# Nanobody changes against a bacterial Ner DNA-binding protein

The target was a bacterial Ner winged helix-turn-helix DNA-binding domain-containing protein, possibly just one domain of it.

Target sequence: MDKCQVVDIPSDLEKKREWIKYMLKIQGLSLAALGRKHKTSRQVVSTALYKPSPRWEHEIATALGMKPSEIWPERYDEEYEISLRHKEAS

Starting nanobody, numbered sequentially along the chain: QVQLQESGGGLVQAGGSLRLSCAASGRTEGIYTMGWFRQAPGTEREFVAAIQLIVDITYYADSVKGRFTISIDKAKNTVYLQMNSLKPEDTAVYYCAALDRGSGRRIIIYWGQGTQVTVSS

The predicted pose of the binder on its target:
């Protein structure tokens, strides 16, 4: 068994989605489990994997012990940790 | 830069208990999750339990809920797995794992060497 594995967050979108699912799984979680915790469906939580969804980005990132901007830097203003979707919509 | 040392494995009768320990040493400041996995011969490694260190959120595989308890002694950087009501199906090598925040967008996963747990019927 390898004593150390380095896991870079993929930039390819499909690979990043699979990376997120894997990182949840190795912590005993899943998108479904997060849905149950927040009394919503897996499909609602998974929206964040495909398009900007600030609430569910936050919930997934918190479950992974990370900031949303570390997972989806393209979606956030780093200085304020403000979702660019919120910025654009407002 | 992190070493994990498991201990506490052994042979136990069905219905018995064991407590596994995993001590982390080295540059442990970036560790944010620790947990346990197990692997029986001819099977894939499977998740057992994990604890997030800052918020003390715990997670368990369904097969061990109610029987196993994960806890941590932050002062010793040591995680414990209390295994009660053991079954022959729990027989496996148990591995400690730690997730470390590397720099930037990198996660580092550290694994221990494993400790054998054997549950006789």
């Amino acid at each position: 068994m390898d004593k150390c594995q380095v896991v870079d967050i993929p930039s390819d979108l499909e690979k990043k989605r699979e990376w997120i699912k894997y990182m949840l799984k190795i912590q005993g979680l899943s998108l479904a489990a997060l849905g149950r915790k927040h009394k919503t469906s897996r499909q609602v939580v998974s929206t964040a994997l495909y398009k900007p969804s600030p609430r569910w980005e936050h919930e997934i990132a918190t479950a992974l012990g990370m900031k949303p901007s570390e997972i989806w830097p393209e979606r956030y203003d780093e200085e304020y940790e403000i979702s660019l979707r919120h910025k654009e919509a407002s | 830069q992190v070493q994990l040392q498991e201990s506490g494995g052994g042979l136990v009768q069905a219905g018995g208990s064991l407590r596994l320990s995993c001590a982390a040493s080295g540059r442990t400041e970036g560790i944010y999750t620790m947990g346990w996995f197990r692997q029986a011969p001819g099977t894939e490694r499977e998740f057992v339990a994990a604890i997030q260190l800052i918020v003390d959120i715990t997670y368990y595989a369904d097969s061990v809920k109610g029987r196993f308890t994960i806890s941590i002694d932050k002062a010793k950087n040591t995680v414990y797995l209390q295994m009660n009501s053991l079954k022959p199906e729990d027989t496996a090598v148990y591995y400690c794992a730690a997730l470390d925040r590397g720099s930037g967008r990198r996660i580092i996963i550290y694994w221990g060497q494993g400790t054998q747990v054997t549950v006789s019927s």

All structures, and all gains or losses in binding, were computed rather than measured.

## CDR3

The first mutant changed R to Y at binder position 101. The starting design had no reliable pose, so R101 had no assignable contacts. The change was predicted to disfavor binding. The mutant had no dependable pose either, leaving the cause unknown, and the start remained the reference.

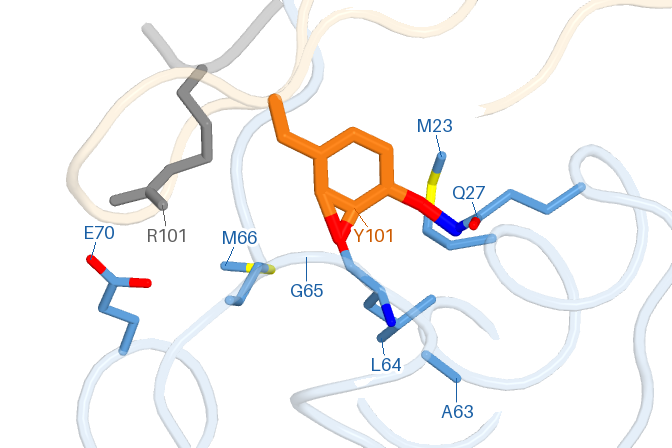
R to Y at position 101 near target L64, G65, M66 and E70, with the old side chain gray, the new one orange and target residues blue. These views use one predicted model apiece and draw its polar contacts as dashes; only those that persist from model to model count as bonds in the text.

Next came I to S at position 109, whose partners were equally uncertain. Carrying it, the nanobody was expected to be a weaker binder. Again no trustworthy complex emerged to explain why, and the change was dropped.

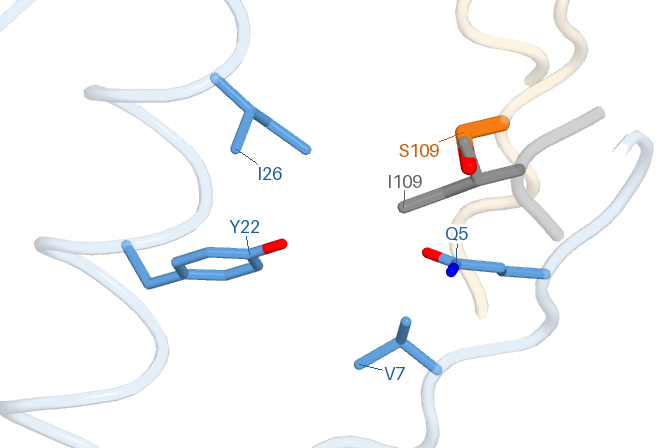
I to S at position 109, with target Q5, V7, Y22 and I26.

## CDR2 and CDR1

Y to S at position 59 replaced a CDR2 residue that also lacked defined contacts. According to the prediction, it made the binder better at holding the target. A credible pose appeared, with S59 hydrogen-bonded to the backbone of target Q27 and resting against G28. A small hydroxyl side chain probably suited this close approach to the backbone better than a bulky ring. This mutant became the reference.

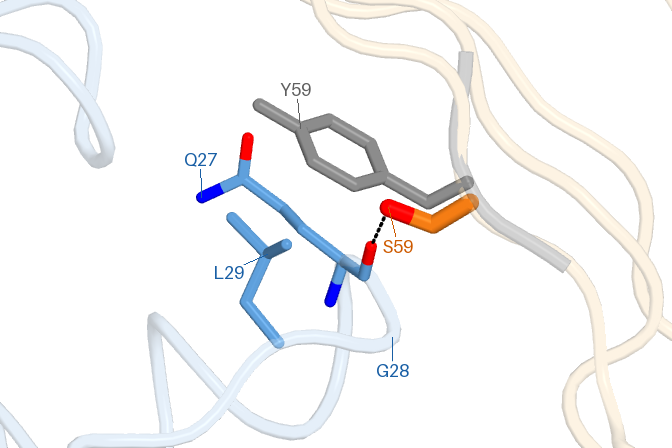
Y to S at position 59, with target Q27, G28 and L29.

Q to I at position 52 removed an amide that hydrogen-bonded to target Q27 and the A63 backbone, and also lay against A63. Predicted affinity roughly matched the reference. I52 made neither bond but touched target L29, so hydrophobic contact may have offset the polar loss. Q52 stayed.

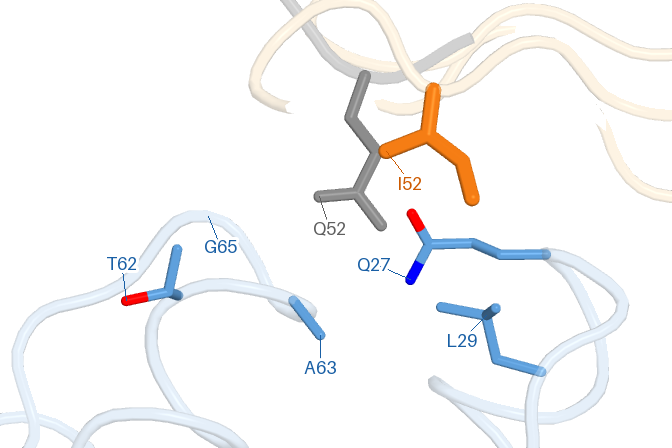
Q to I at position 52, with target Q27, L29 and A63.

In CDR1, Y to G at position 32 removed a side chain that covered target L64 and G65 and hydrogen-bonded to the L64 backbone. The change was computed to disfavor binding. The pose became unreliable, suggesting that the tyrosine helped anchor the complex, and Y32 was kept.

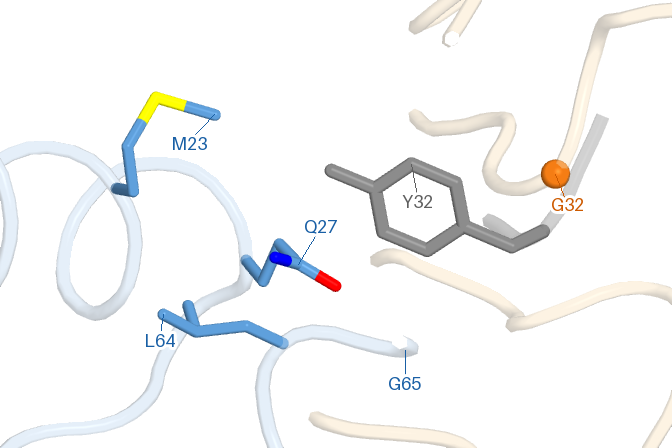
Y to G at position 32, with target Q27, L64 and G65.

Y to E at position 32 put a carboxylate in place of the same contacts. The nanobody was predicted to be a far weaker binder, and the change was discarded. No dependable pose remained. Glutamate lacks the ring and normally cannot donate a hydrogen bond to a backbone carbonyl, which may explain the loss.

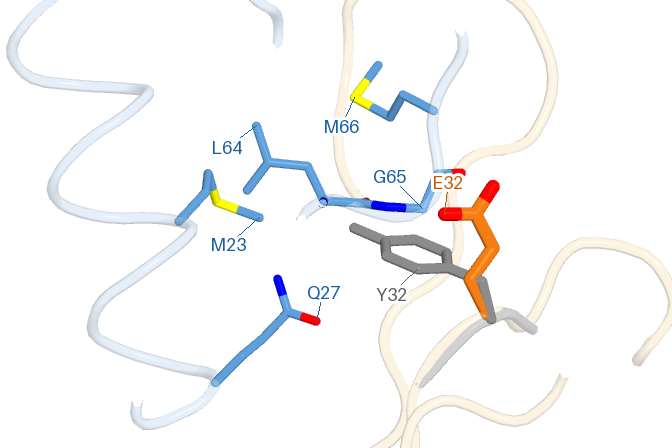
Y to E at position 32, laid onto the reference's pose, with target L64, G65 and M66.

Q to N at position 52 shortened the side chain that bonded to target Q27 and A63. In the prediction, the binder held the target far better. N52 kept both hydrogen bonds, while three other binder residues gained contacts: V55 with target A63, I57 with K37, and R105 with E70. The shorter amide probably let the surfaces settle closer together. This mutant became the reference.

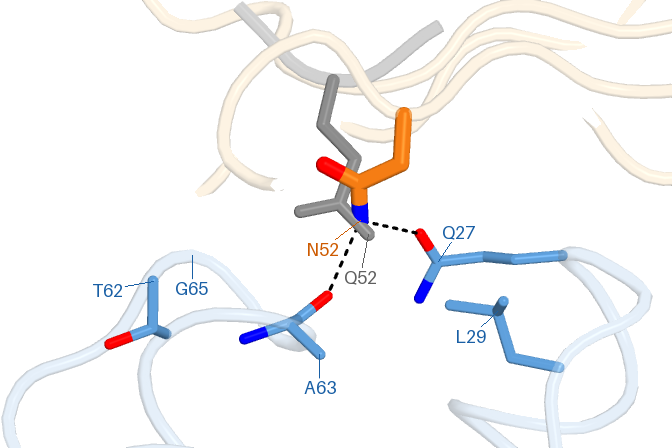
Q to N at position 52, with target Q27, L29 and A63.

## CDR3 along the target's N-terminal strand

I to K at position 108 altered a residue that only grazed target C4, Q5 and V6. Computed affinity decreased, so I108 stayed. K108 lay against C4, and binder R45 lost its contact with target M1. These small shifts explained little, though a branched isoleucine may better support an extended backbone alongside the target's strand.

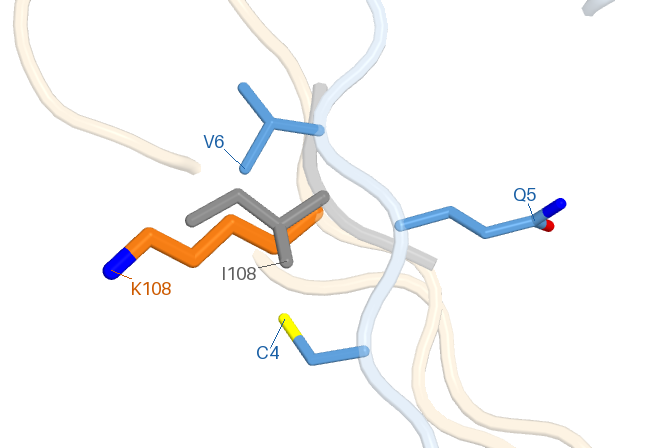
I to K at position 108, with target C4, Q5 and V6.

R to W at position 105 replaced a residue that touched target I9, E70 and P73. The arginine also paired backbones with I9 and hydrogen-bonded to the E70 backbone, although it sat near the like charge of target K16. The change was predicted to disfavor binding strongly and was dropped. W105 kept the backbone pairing and touched E70, but lost the other hydrogen bond and the packing on I9 and P73. Binder R101 gained contact with target M66. Arginine's flexible reach apparently mattered more than relief from charge repulsion.

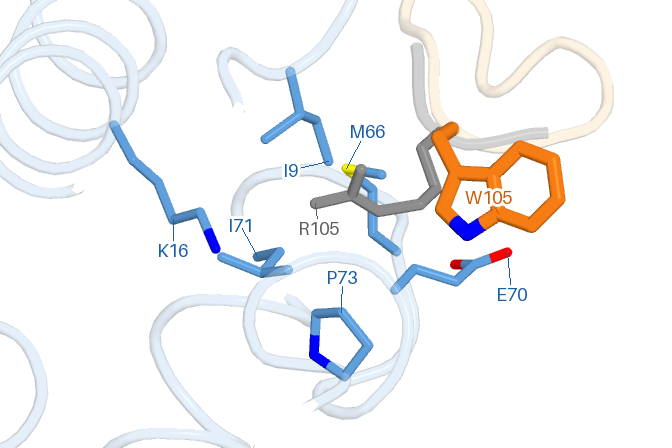
R to W at position 105, with target I9, K16, E70 and P73.

Y offered a smaller ring at the same site, in the change R to Y at position 105. This mutant was expected to be a weaker binder than the reference. Y105 still paired with target I9 and touched I9 and E70, but missed P73 and the bond to the E70 backbone. Binder W111 also lost target M1. Retained packing on I9 may have made the loss milder than with tryptophan. R105 stayed.

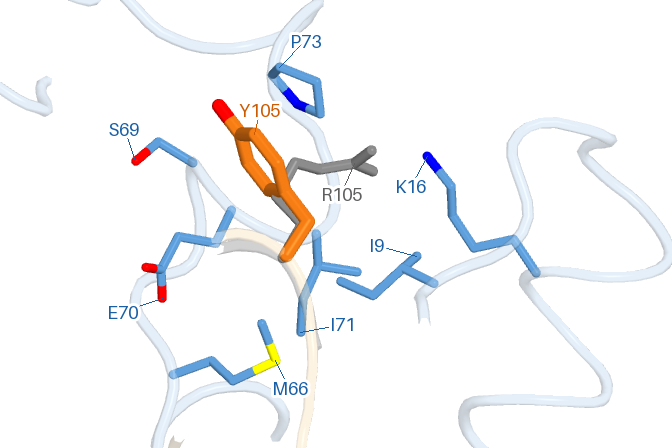
R to Y at position 105, with target I9, K16, E70 and P73.

## CDR1 beside target L64

Y to L at position 32 substituted an aliphatic group for the tyrosine that met target L64 and G65. The modelled binder was far worse at holding the target. L32 touched only L64, with no hydrogen bond, and binder F47 lost target I26. Hydrophobicity alone seemed insufficient: glycine, glutamate and leucine all lacked tyrosine's combination of ring and hydroxyl. The reference was unchanged.

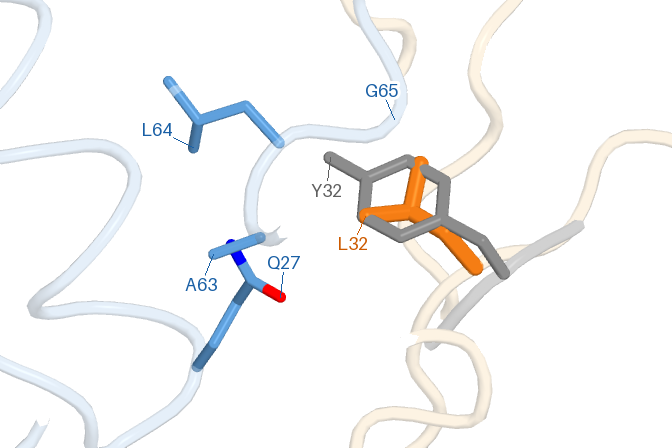
Y to L at position 32, with target A63, L64 and G65.

## CDR3 beside target Q5 and V7

I to S at position 109 was tried again, now in a reference where I109 paired backbones with target Q5 and nestled against V7, M23 and I26. Predicted affinity fell sharply, and I109 was retained. S109 kept the pairing but none of the packing, and binder W111 lost a hydrogen bond to target Q5. Serine was probably too small and polar for this hydrophobic patch.

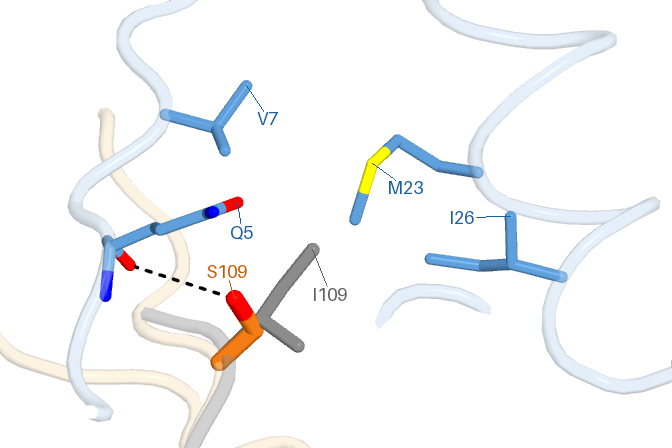
I to S at position 109, with target Q5, V7, M23 and I26.

I to L at position 109 offered the same patch an isomer. It was computed to disfavor binding and was not kept. L109 preserved the backbone pairing but leaned on target Q5 instead of V7, M23 and I26. Binder R105 lost its pairing with target I9 and its contact with P73, while R106 lost packing on D8. In this reference, the different branching may have disturbed the neighboring stretch of CDR3.

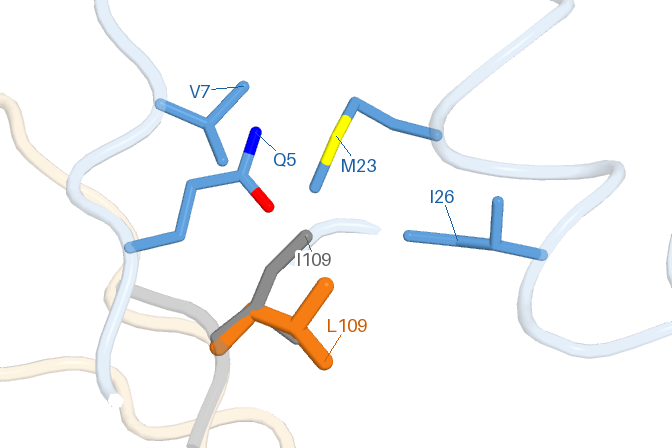
I to L at position 109, with target Q5, V7, M23 and I26.

## CDR2 and CDR3 across the interface

S to N at position 59 enlarged a residue that now rested on target G28 and hydrogen-bonded to its backbone. The mutant was predicted to be a far weaker binder. N59 bonded to the target Q27 backbone instead and touched G28 and L29, while binder F47 lost target I26. As with the original tyrosine, extra bulk may have hindered close seating. S59 stayed.

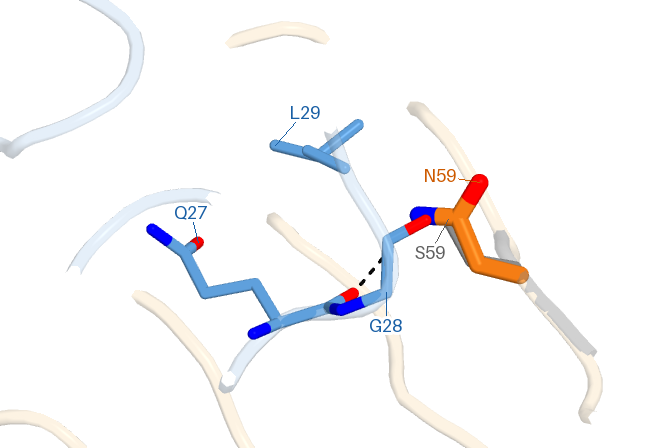
S to N at position 59, with target Q27, G28 and L29.

R to Y at position 106 replaced a residue that lay across target V6 and D8 and formed a salt bridge with D8. By the prediction, the binder held the target about equally well. Y106 kept both packing contacts, so the salt bridge appeared dispensable when a ring covered that surface. The reference kept R106.

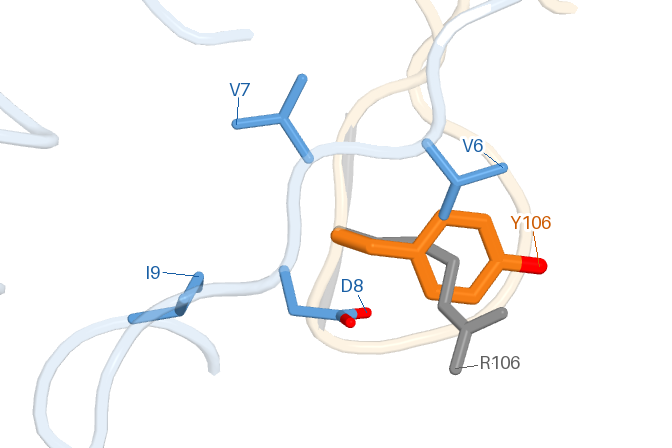
R to Y at position 106, with target V6, V7 and D8.

N to G at position 52 deleted the amide linking target Q27 and A63. Computed affinity dropped steeply, and N52 was kept. G52 made no lasting target contact. Binder S59 gained a bond to the target Q27 backbone, but R45, F47 and A50 lost target M1, I26 and Q27, respectively. Unlike isoleucine, glycine offered no packing in exchange for the hydrogen bonds, which probably loosened the surrounding interface.

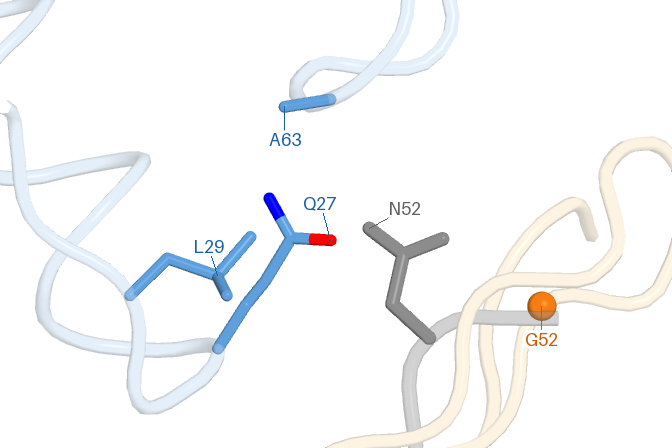
N to G at position 52, with target Q27, L29 and A63.

I to N at position 54 altered a residue whose only partner was target T62. The change was predicted to favor binding. N54 kept that contact and added a hydrogen bond to the T62 backbone. Binder N52 gained target L29, though W111 lost M1. The amide probably satisfied a backbone group that isoleucine could only cover. This mutant became the reference.

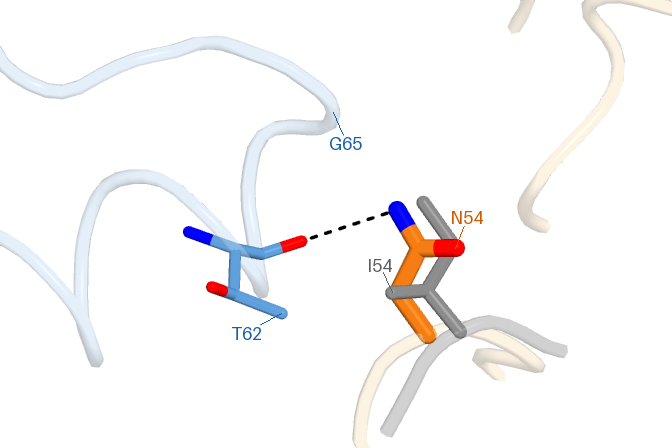
I to N at position 54, with target T62 and G65.

L to F at position 99 enlarged a CDR3 residue that sat against target I26 and Q27. The nanobody was expected to bind about as well as the reference. F99 touched the same pair, while binder F37 lost I26 and A50 lost Q27. The ring may simply have taken over contact from its neighbors. L99 stayed.

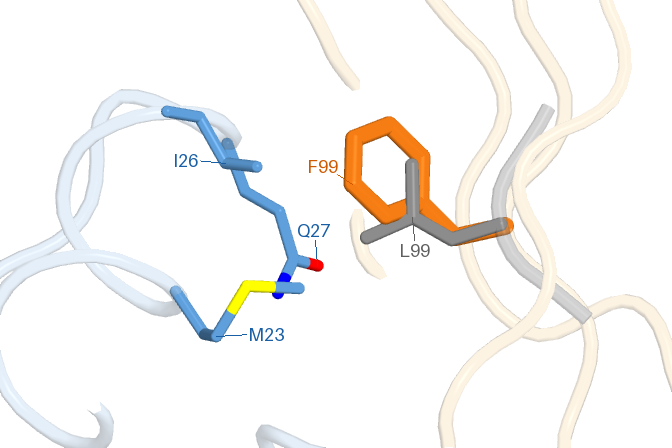
L to F at position 99, with target M23, I26 and Q27.

I to L at position 109 was repeated in this reference, where I109 paired with target Q5 but packed only against V7. The modelled binder was essentially no better or worse at holding the target. L109 again kept the pairing and leaned on Q5. Binder R105 lost its pairing and packing with target I9, but also moved away from K16. With less packing to lose, the swap may have cost less than before. It was not adopted.

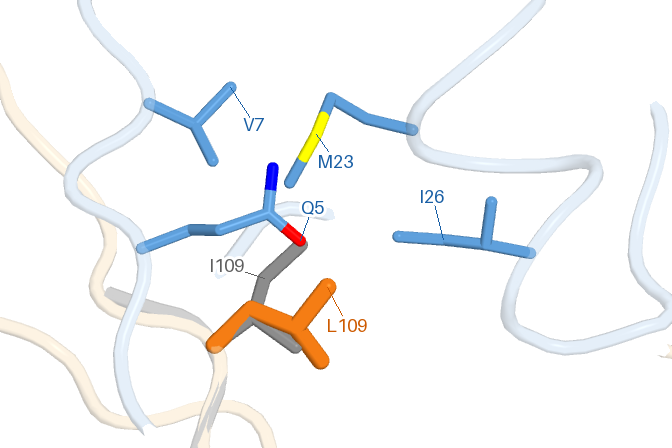
I to L at position 109 in the N54 reference, with target Q5, V7, M23 and I26.

## What the predictions favored

The best design carried Y to S at position 59, Q to N at position 52 and I to N at position 54, all in CDR2. It had a confidently modelled interface and was predicted to bind far better than the start.

Final sequence: QVQLQESGGGLVQAGGSLRLSCAASGRTEGIYTMGWFRQAPGTEREFVAAINLNVDITSYADSVKGRFTISIDKAKNTVYLQMNSLKPEDTAVYYCAALDRGSGRRIIIYWGQGTQVTVSS

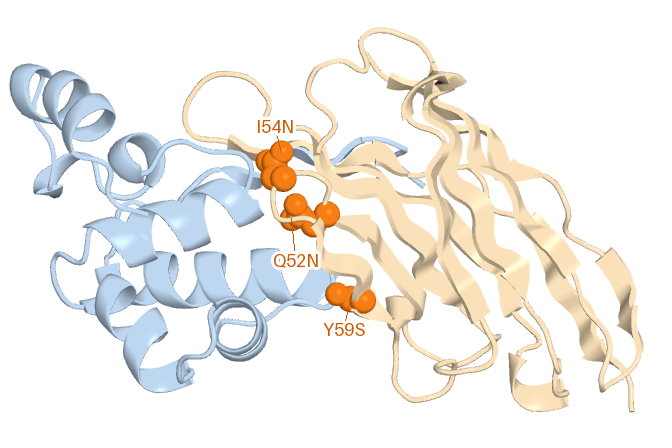
The final complex, with the target pale blue, the binder pale orange and side chains that differ from the start as orange spheres.

The predictions favored small polar side chains in CDR2: serine at binder position 59 against target G28, asparagine at 52 bridging Q27 and the A63 backbone, and asparagine at 54 for the T62 backbone. In CDR1, they favored tyrosine at 32 against target L64 and G65.

CDR3 paired with the target's N-terminal segment through the backbones of R105, I107 and I109, with I107 also contacting target W19, M23, L64 and M66. Here the predictions favored arginine at 105 and isoleucine at 108 and 109, although leucine at 109 was tolerated in one reference. Binder R101 ended in a salt bridge with target E70, and positions 99 and 106 accepted aromatic rings without gain.

The choices to avoid, on these predictions, were larger residues at 59, glycine at 52, loss of tyrosine at 32, rings at 105, lysine at 108 and serine at 109.